Q: The target is Exosporium protein C from Bacillaceae, or possibly one domain of it. Its site combines strands with neighbouring loops, and the binder is a 65-residue minibinder.

Target sequence: MSLLNEFNSASPVSNTSGTVSIPLFVTRRVISSLNGPRTMTLDSTSNKVHLEVVVGWVATSGTPIVEFSILRDDPNTGTVIFTTQDRGEAGFDNFKTTSFEHVDLPHATGDVLYYMEARVAGGTATVIGPVTFSGTEILPNP

Starting binder: SSERERRIRMILQGRLNYLRENPIEHPEDREQARQFLQAMKKQEPGFTEELKKLLKEAMKKFEKQ

Predicted complex (target, then binder):
């Protein structure tokens, strides 16, 4: 029996830019997760999870391209279920907000873990907030 | 503006602190960090004493990895 939760979220305490500082690197790093007390629990293999992300970040040199990925189950070996990219330019278009959503169908019961990860190429960037990562369990149509 | 410049300085200080506290071992990440530290070193004359100290500590930690 899974605990049905209308909303799980991992967010900074403050929505003020500059209260989060997660420097990005060429290799992918976790910036937020739905695990521990925020773990989604599914009671049917037909249940889906609607995932929503908002990430504030800043380009600090060059023209960085930041790749955001959602992984299921493990931060290193988990399935990459969604990836997207956004670009900034230091000195001009350097304060960015990237938002996206995805619906996952794990085909599983029990606990499902999600990891929001990011990496950068072509420059440097730092996640400065907000960082919102939420999941909503979607029951199948009758 | 001076507020925009202050925010950028704080973000750069955050990256220096991260490098002081965390080993960087993957070759591509090490090259990125090396380039960042070199750029910060060129700007050092304009830093506060606190930021100069942080830069020194971050560079020392980086070189020992």
């Amino acid at each position: 029996m899974s605990l049905l939760n209308e909303f799980n979220s991992a967010s900074p305490v403050s929505n003020t830019s500059g209260t989060v500082s997660i420097p990005l690197f060429v290799t992918r790093r976790v910036i937020s997760s739905l695990n521990g007390p925020r773990t989604m629990t599914l009671d049917s293999t037909s249940n889906k999870v609607h995932l929503e992300v908002v990430v504030g970040w800043v380009a600090t040199s060059g023209t960085p391209i930041v790749e955001f990925s959602i992984l299921r189950d493990d931060p290193n070996t988990g399935t990459v279920i969604f990836t997207t990219q956004d670009r900034g330019e230091a000195g001009f278009d350097n304060f960015k907000t990237t938002s996206f959503e995805h619906v996952d169908l794990p085909h599983a019961t029990g606990d499902v873990l999600y990891y929001m990860e990011a990496r950068v190429a072509g420059g440097t960037a730092t996640v400065i907030g907000p960082v919102t990562f939420s999941g909503t369990e979607i029951l199948p149509n009758p | 503006s001076s507020e925009r410049e202050r925010r950028i300085r704080m973000i750069l200080q955050g990256r220096l602190n991260y490098l002081r506290e965390n080993p960087i071992e993957h070759p591509e990440d090490r090259e990125q960090a090396r380039q960042f530290l070199q750029a910060m070193k060129k700007q050092e004359p304009g830093f506060t004493e606190e930021l100069k100290k942080l830069l020194k500590e971050a560079m020392k930690k980086f070189e020992k990895q």

How do the two meet?

A: Binder helix 1 lies against target residues including V58, T60, F95, T126 and I128, while a connecting loop and helix 2 meet the target loop carrying F25, V26 and T27. All structures here are predicted, and the binding outcomes are computed from them, not measured. Each round is compared with the parent sequence, the best design so far.

Q: The first substitution is H to N at position 26, in the binder's loop, where histidine rests against target T27. What happens?

A: It ranks lower and is dropped. Asparagine only grazes T27, and binder D29 loses its salt bridge to target R29. Despite new contacts elsewhere, this suggests histidine helps position the loop.

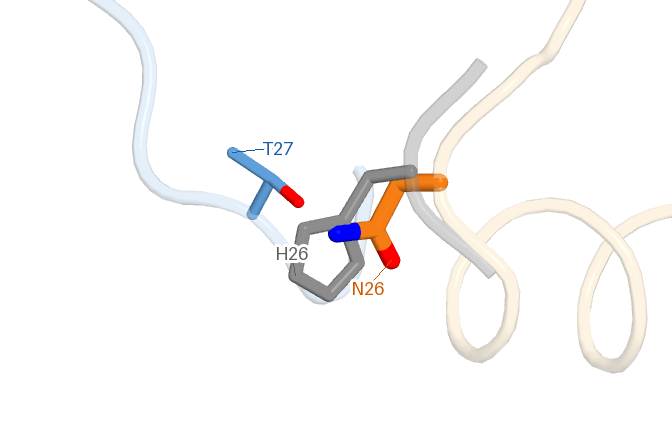
H to N at position 26 beside target T27, with the old side chain gray, the new one orange and target residues blue. In every panel, a dashed line is a polar contact in that particular model; the text goes by what most predictions agree on, which may be fewer bonds.

Q: What about H to M at position 26, at that same T27 contact?

A: That ranks far lower, with no reliable placement of the binder. A flexible chain may be a poor replacement for the compact ring, and histidine stays.

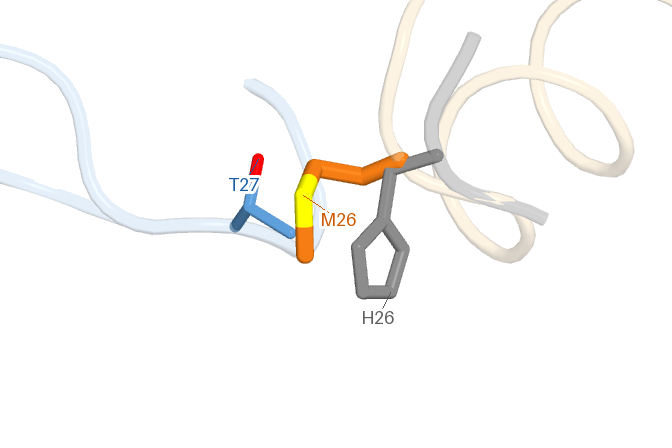
H to M at position 26 near target T27, overlaid on the parent's pose.

Q: Binder Y18, in helix 1, touches target P23 and F25 and hydrogen-bonds to R29. How does Y to R at position 18 fare?

A: It ranks far lower, so tyrosine remains. The binding arrangement becomes uncertain. Plausibly, it hurts to remove an aromatic ring and bring positive charge near target R29.

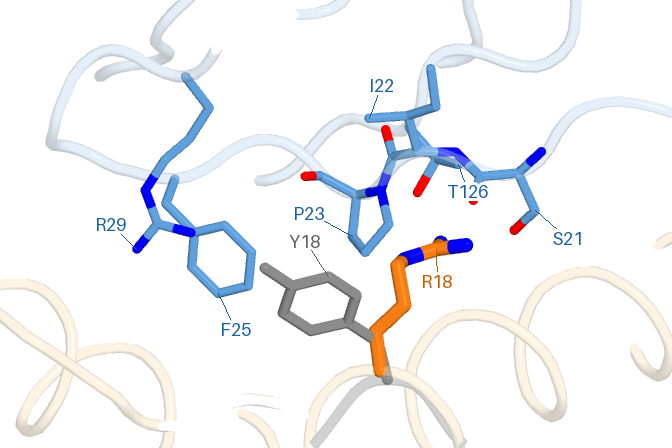
Y to R at position 18, overlaid on the parent's pose, with target P23, F25 and R29.

Q: In helix 2, binder Q32 sits against target F25, V26 and T124. What does Q to E at position 32 do?

A: The design ranks far lower and is set aside. No dependable complex emerges. The two side chains are similar in shape, so the added charge or lost hydrogen-bond donor is the likely cause.

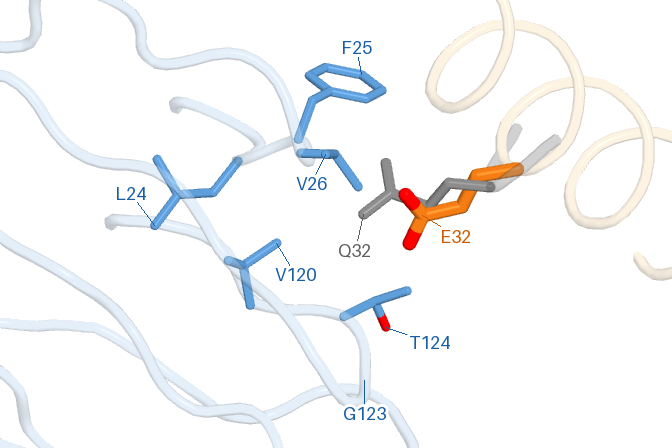
Q to E at position 32 among target F25, V26 and T124.

Q: Suppose Q to E at position 32 comes with D to G at position 29. Binder D29 touches target F25, hydrogen-bonds to V26 and T27, and pairs with R29.

A: Again the result ranks far lower, with no trustworthy pose, and neither is kept. Glycine cannot make those side-chain bonds, but its share is unknown because E32 alone already does comparable damage.

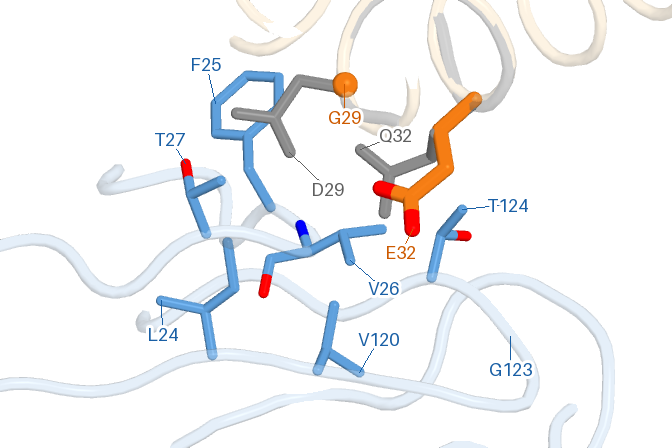
D to G at position 29 and Q to E at position 32, overlaid on the parent's pose near target F25, V26 and T27.

Q: Another pair is H to L at position 26 and E to K at position 28. The old residues touch target T27 and V26, respectively. And the outcome?

A: This pair ranks far lower and is discarded. The binder's position is unresolved. Losing histidine could be enough, given the earlier rounds, but the charge reversal cannot be judged separately.

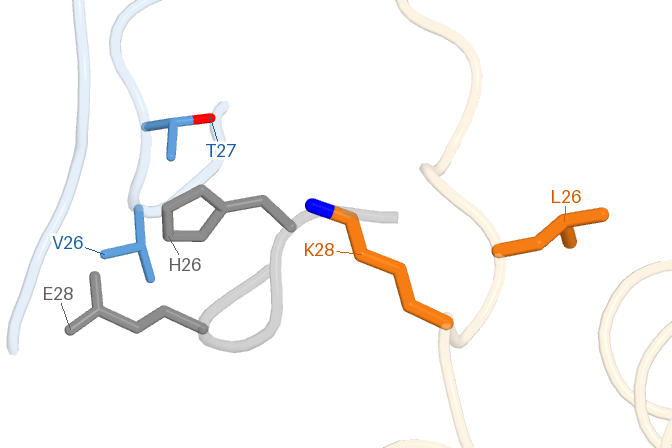
H to L at position 26 and E to K at position 28, overlaid on the parent's pose beside target V26 and T27.

Q: Binder I11, in helix 1, lies on target V58, T126 and I128. What follows from I to V at position 11?

A: It ranks higher and becomes the parent sequence. Valine keeps V58 and T126 and trades I128 for T60. Being one carbon smaller, it may seat the helix more comfortably on the strands.

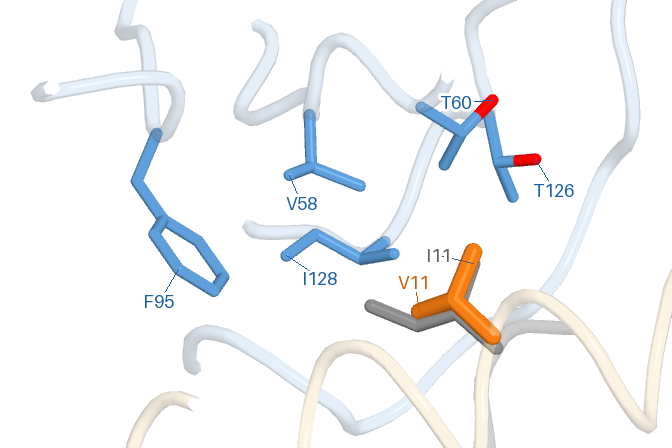
I to V at position 11 with target V58, T60, T126 and I128.

Q: How about D to E at position 29, where aspartate bonds to target T27, R29 and the backbone of V26 and T27?

A: Glutamate ranks lower, so the parent sequence stands. It keeps the salt bridge and a hydrogen bond to T27 but loses the backbone bonds, and binder I24 leaves target F25. The extra length seems to fit poorly in this setting.

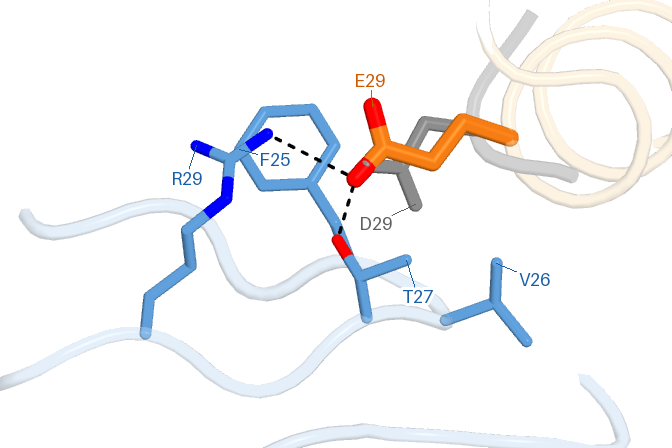
D to E at position 29 with target F25, V26, T27 and R29.

Q: Binder R15, in helix 1, touches target P23 and T124 and hydrogen-bonds to the backbone of L24 and A125. What comes of R to L at position 15?

A: The variant ranks higher, and leucine is carried forward. It touches only P23, and the binder shifts: its R4 and R7 reach target F92, while contacts from R7 to target S17, I8 to F95 and V11 to V58 disappear. The gain may come from the new seating, or from taking a charge out of a largely nonpolar patch.

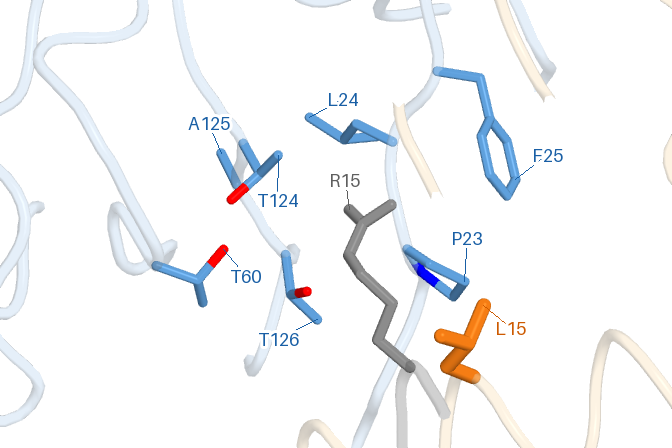
R to L at position 15 with target P23, L24, T124 and A125.

Q: Binder M10 lies against target G18 and I128, with a backbone hydrogen bond to S21. What about M to P at position 10?

A: Proline ranks far lower and is rejected. The S21 bond survives, but the side-chain packing goes, and binder R4 and R7 lose packing against target F92. Proline probably also distorts helix 1.

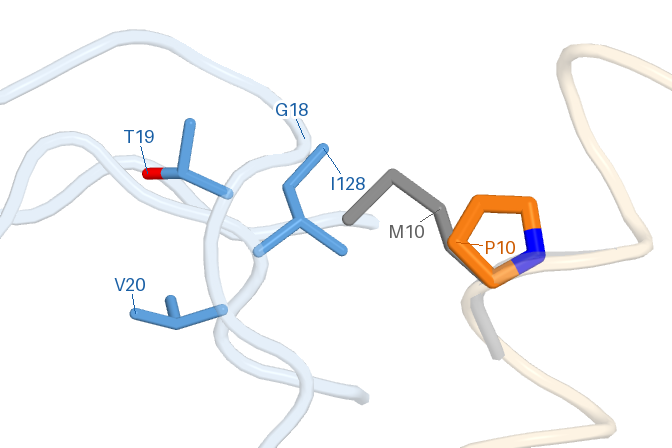
M to P at position 10 near target G18, V20 and I128.

Q: Now D to E at position 29 comes with F to Y at position 36, both in helix 2. The aspartate engages target F25, V26 and T27, and the phenylalanine touches T60 and T124. How do they do?

A: Together they rank higher, and both enter the parent sequence. E29 touches target F25 and V26 and hydrogen-bonds to T27. Y36 keeps the old contacts, adds target P23, F25 and A125, and hydrogen-bonds to the backbone of L24 and A125, as binder R15 once did. Its hydroxyl offers a plausible explanation, but tyrosine is not tested alone, so the credit belongs to the pair.

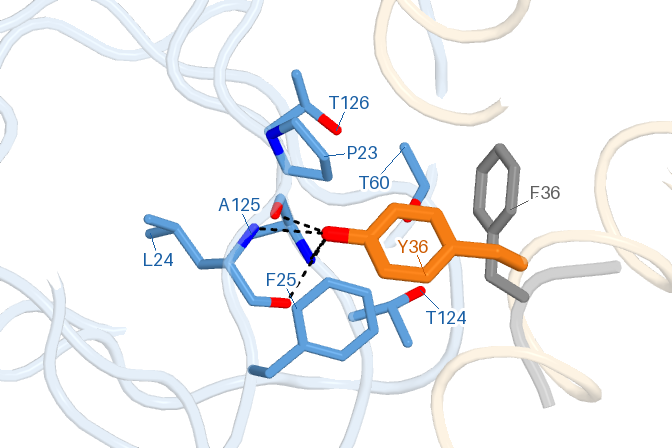
F to Y at position 36 with target P23, L24, F25, T60, T124 and A125.

Q: Binder Q35, in helix 2, only brushes target S61, G123 and T124. Does Q to E at position 35 matter?

A: It ranks about level and is not adopted. Glutamate hydrogen-bonds to S61 and touches T124, but binder Q32 loses its contacts with G123 and T124. The gains and losses may cancel.

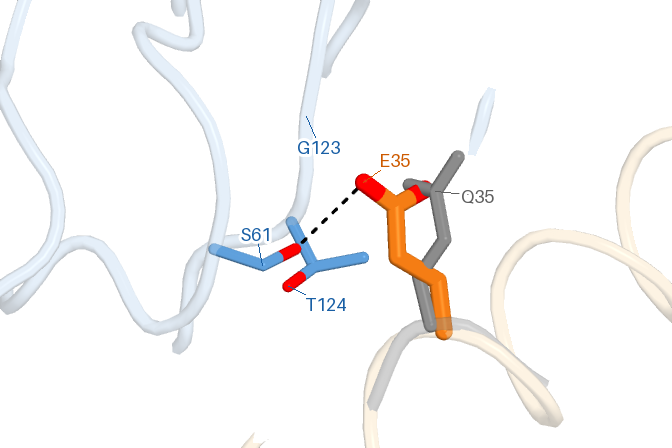
Q to E at position 35 beside target S61, G123 and T124.

Q: Binder L15 now makes only light contact with target P23 and F25. What happens with L to Q at position 15?

A: Glutamine ranks far lower, so leucine stays. It grazes the same residues, while binder R4 loses target D93 and binder Q32 loses its bond to G123. These small changes hardly explain so large a drop. Perhaps a polar group is poorly satisfied here now that binder Y36 bonds to the nearby target backbone.

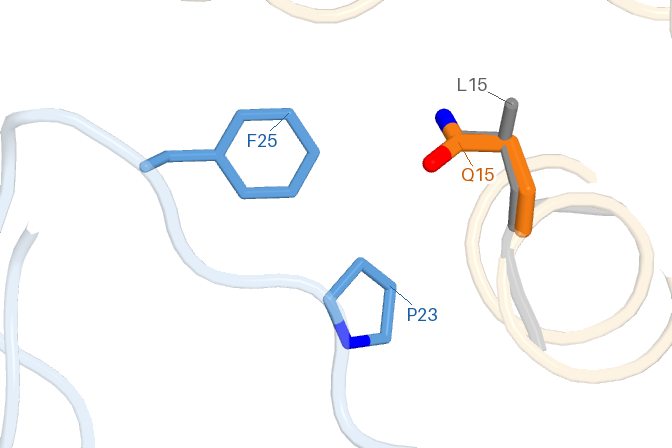
L to Q at position 15 near target P23 and F25.

Q: And A to I at position 33, in helix 2, where alanine just reaches target F25?

A: That ranks lower and is left behind. Isoleucine does settle against F25, but binder I24 loses that contact, and binder E29 loses target V26 and its bond to the T27 backbone. The added bulk seems to displace its neighbours.

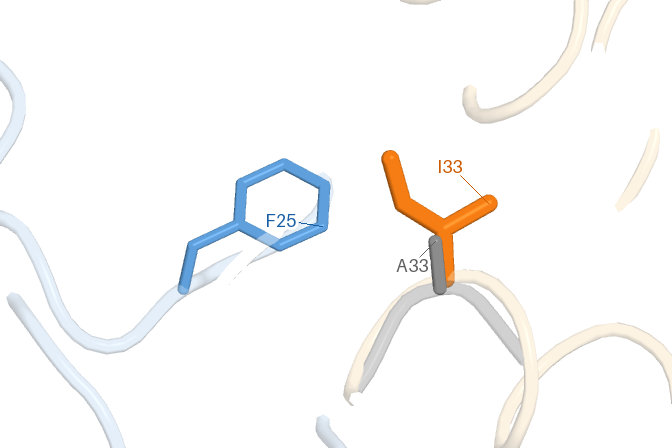
A to I at position 33 beside target F25.

Q: Binder I8, in helix 1, leans on target F92. Where does I to A at position 8 land?

A: It ranks about the same, and isoleucine is retained. Alanine has no consistent target contact, and binder R7 lets go of F92. Those contacts appear dispensable here.

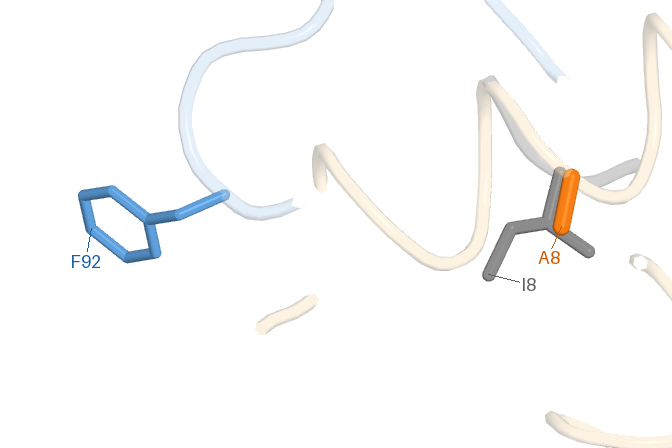
I to A at position 8 near target F92.

Q: Binder R7 touches target F92, F95 and I128 and hydrogen-bonds to the F92 backbone. What about R to I at position 7?

A: The ranking is essentially unchanged, so arginine stays. Isoleucine still covers F95 and I128, which suggests nonpolar contact is enough at this position.

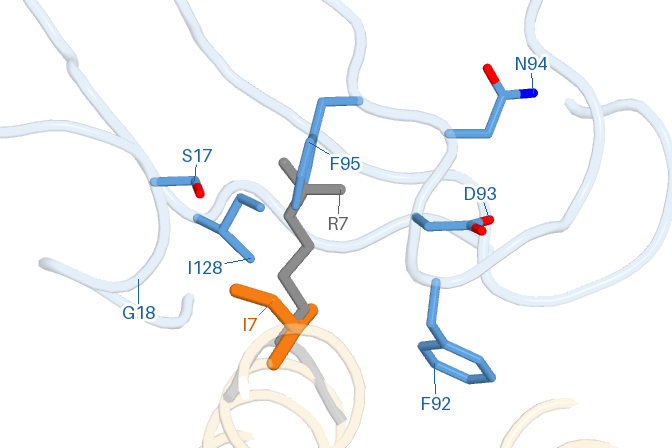
R to I at position 7 with target F92, F95 and I128.

Q: Back at the isoleucine against target F92, what does I to M at position 8 give?

A: Methionine ranks lower and is not kept. It finds no stable target contact, and binder R7 again loses F92, although new hydrogen bonds form elsewhere. Alanine has the same losses without the penalty, so the contacts do not explain the difference.

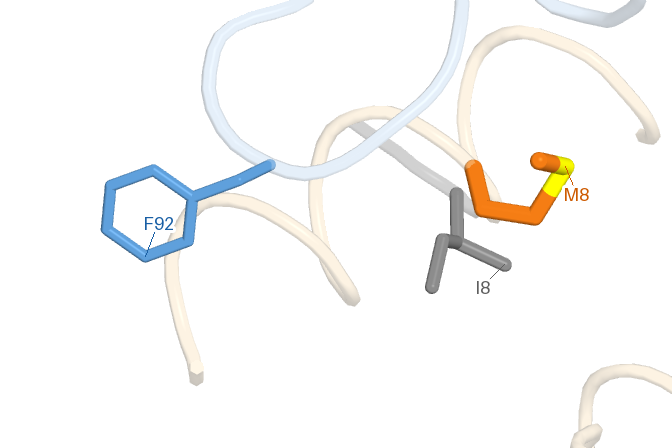
I to M at position 8 near target F92.

Q: What of L to E at position 15, where leucine skims target P23 and F25?

A: It ranks far lower, leaving the parent sequence as it is. The binder cannot be placed with confidence. As with glutamine, a polar group probably suits this nonpolar neighbourhood poorly.

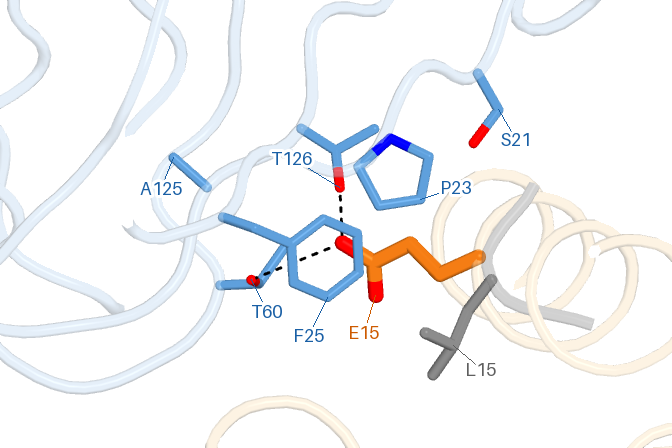
L to E at position 15 with target P23, F25, T60 and A125.

Q: Which design is best overall?

A: It is the one combining I to V at position 11, R to L at position 15, D to E at position 29 and F to Y at position 36. It ranks far higher than the start, and its interface is predicted with confidence.

Final binder: SSERERRIRMVLQGLLNYLRENPIEHPEEREQARQYLQAMKKQEPGFTEELKKLLKEAMKKFEKQ

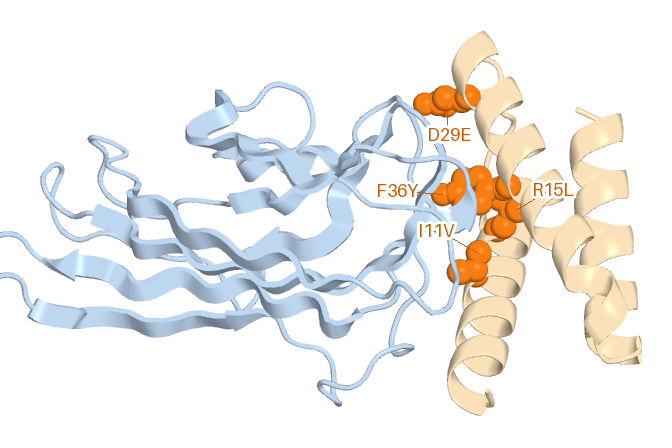
The final complex, with the target pale blue, the binder pale orange and side chains that differ from the start as orange spheres.

Q: So what does this target want from a binder?

A: The predictions favor surrounding the target loop from P23 to T27 with aromatic packing and hydrogen bonds. Binder Y18 and Y36 both cover P23 and F25, while Y36, a neutral Q32 and an acidic residue at position 29 bond to the target backbone. Glutamate at 29 ranks higher only in the design that also has L15 and Y36. Histidine is preferred at binder position 26.

Along helix 1, they favor a small nonpolar V11 against target T60 and T126, methionine at 10, and leucine at 15 despite its light contact. Binder positions 4, 7 and 8 meet the target loop around F92, with some latitude: isoleucine at 7 or alanine at 8 is tolerated, though methionine at 8 is disfavored.

The predictions argue against proline at 10, glutamine or glutamate at 15, arginine at 18, negative charge at 32 and extra bulk at 33.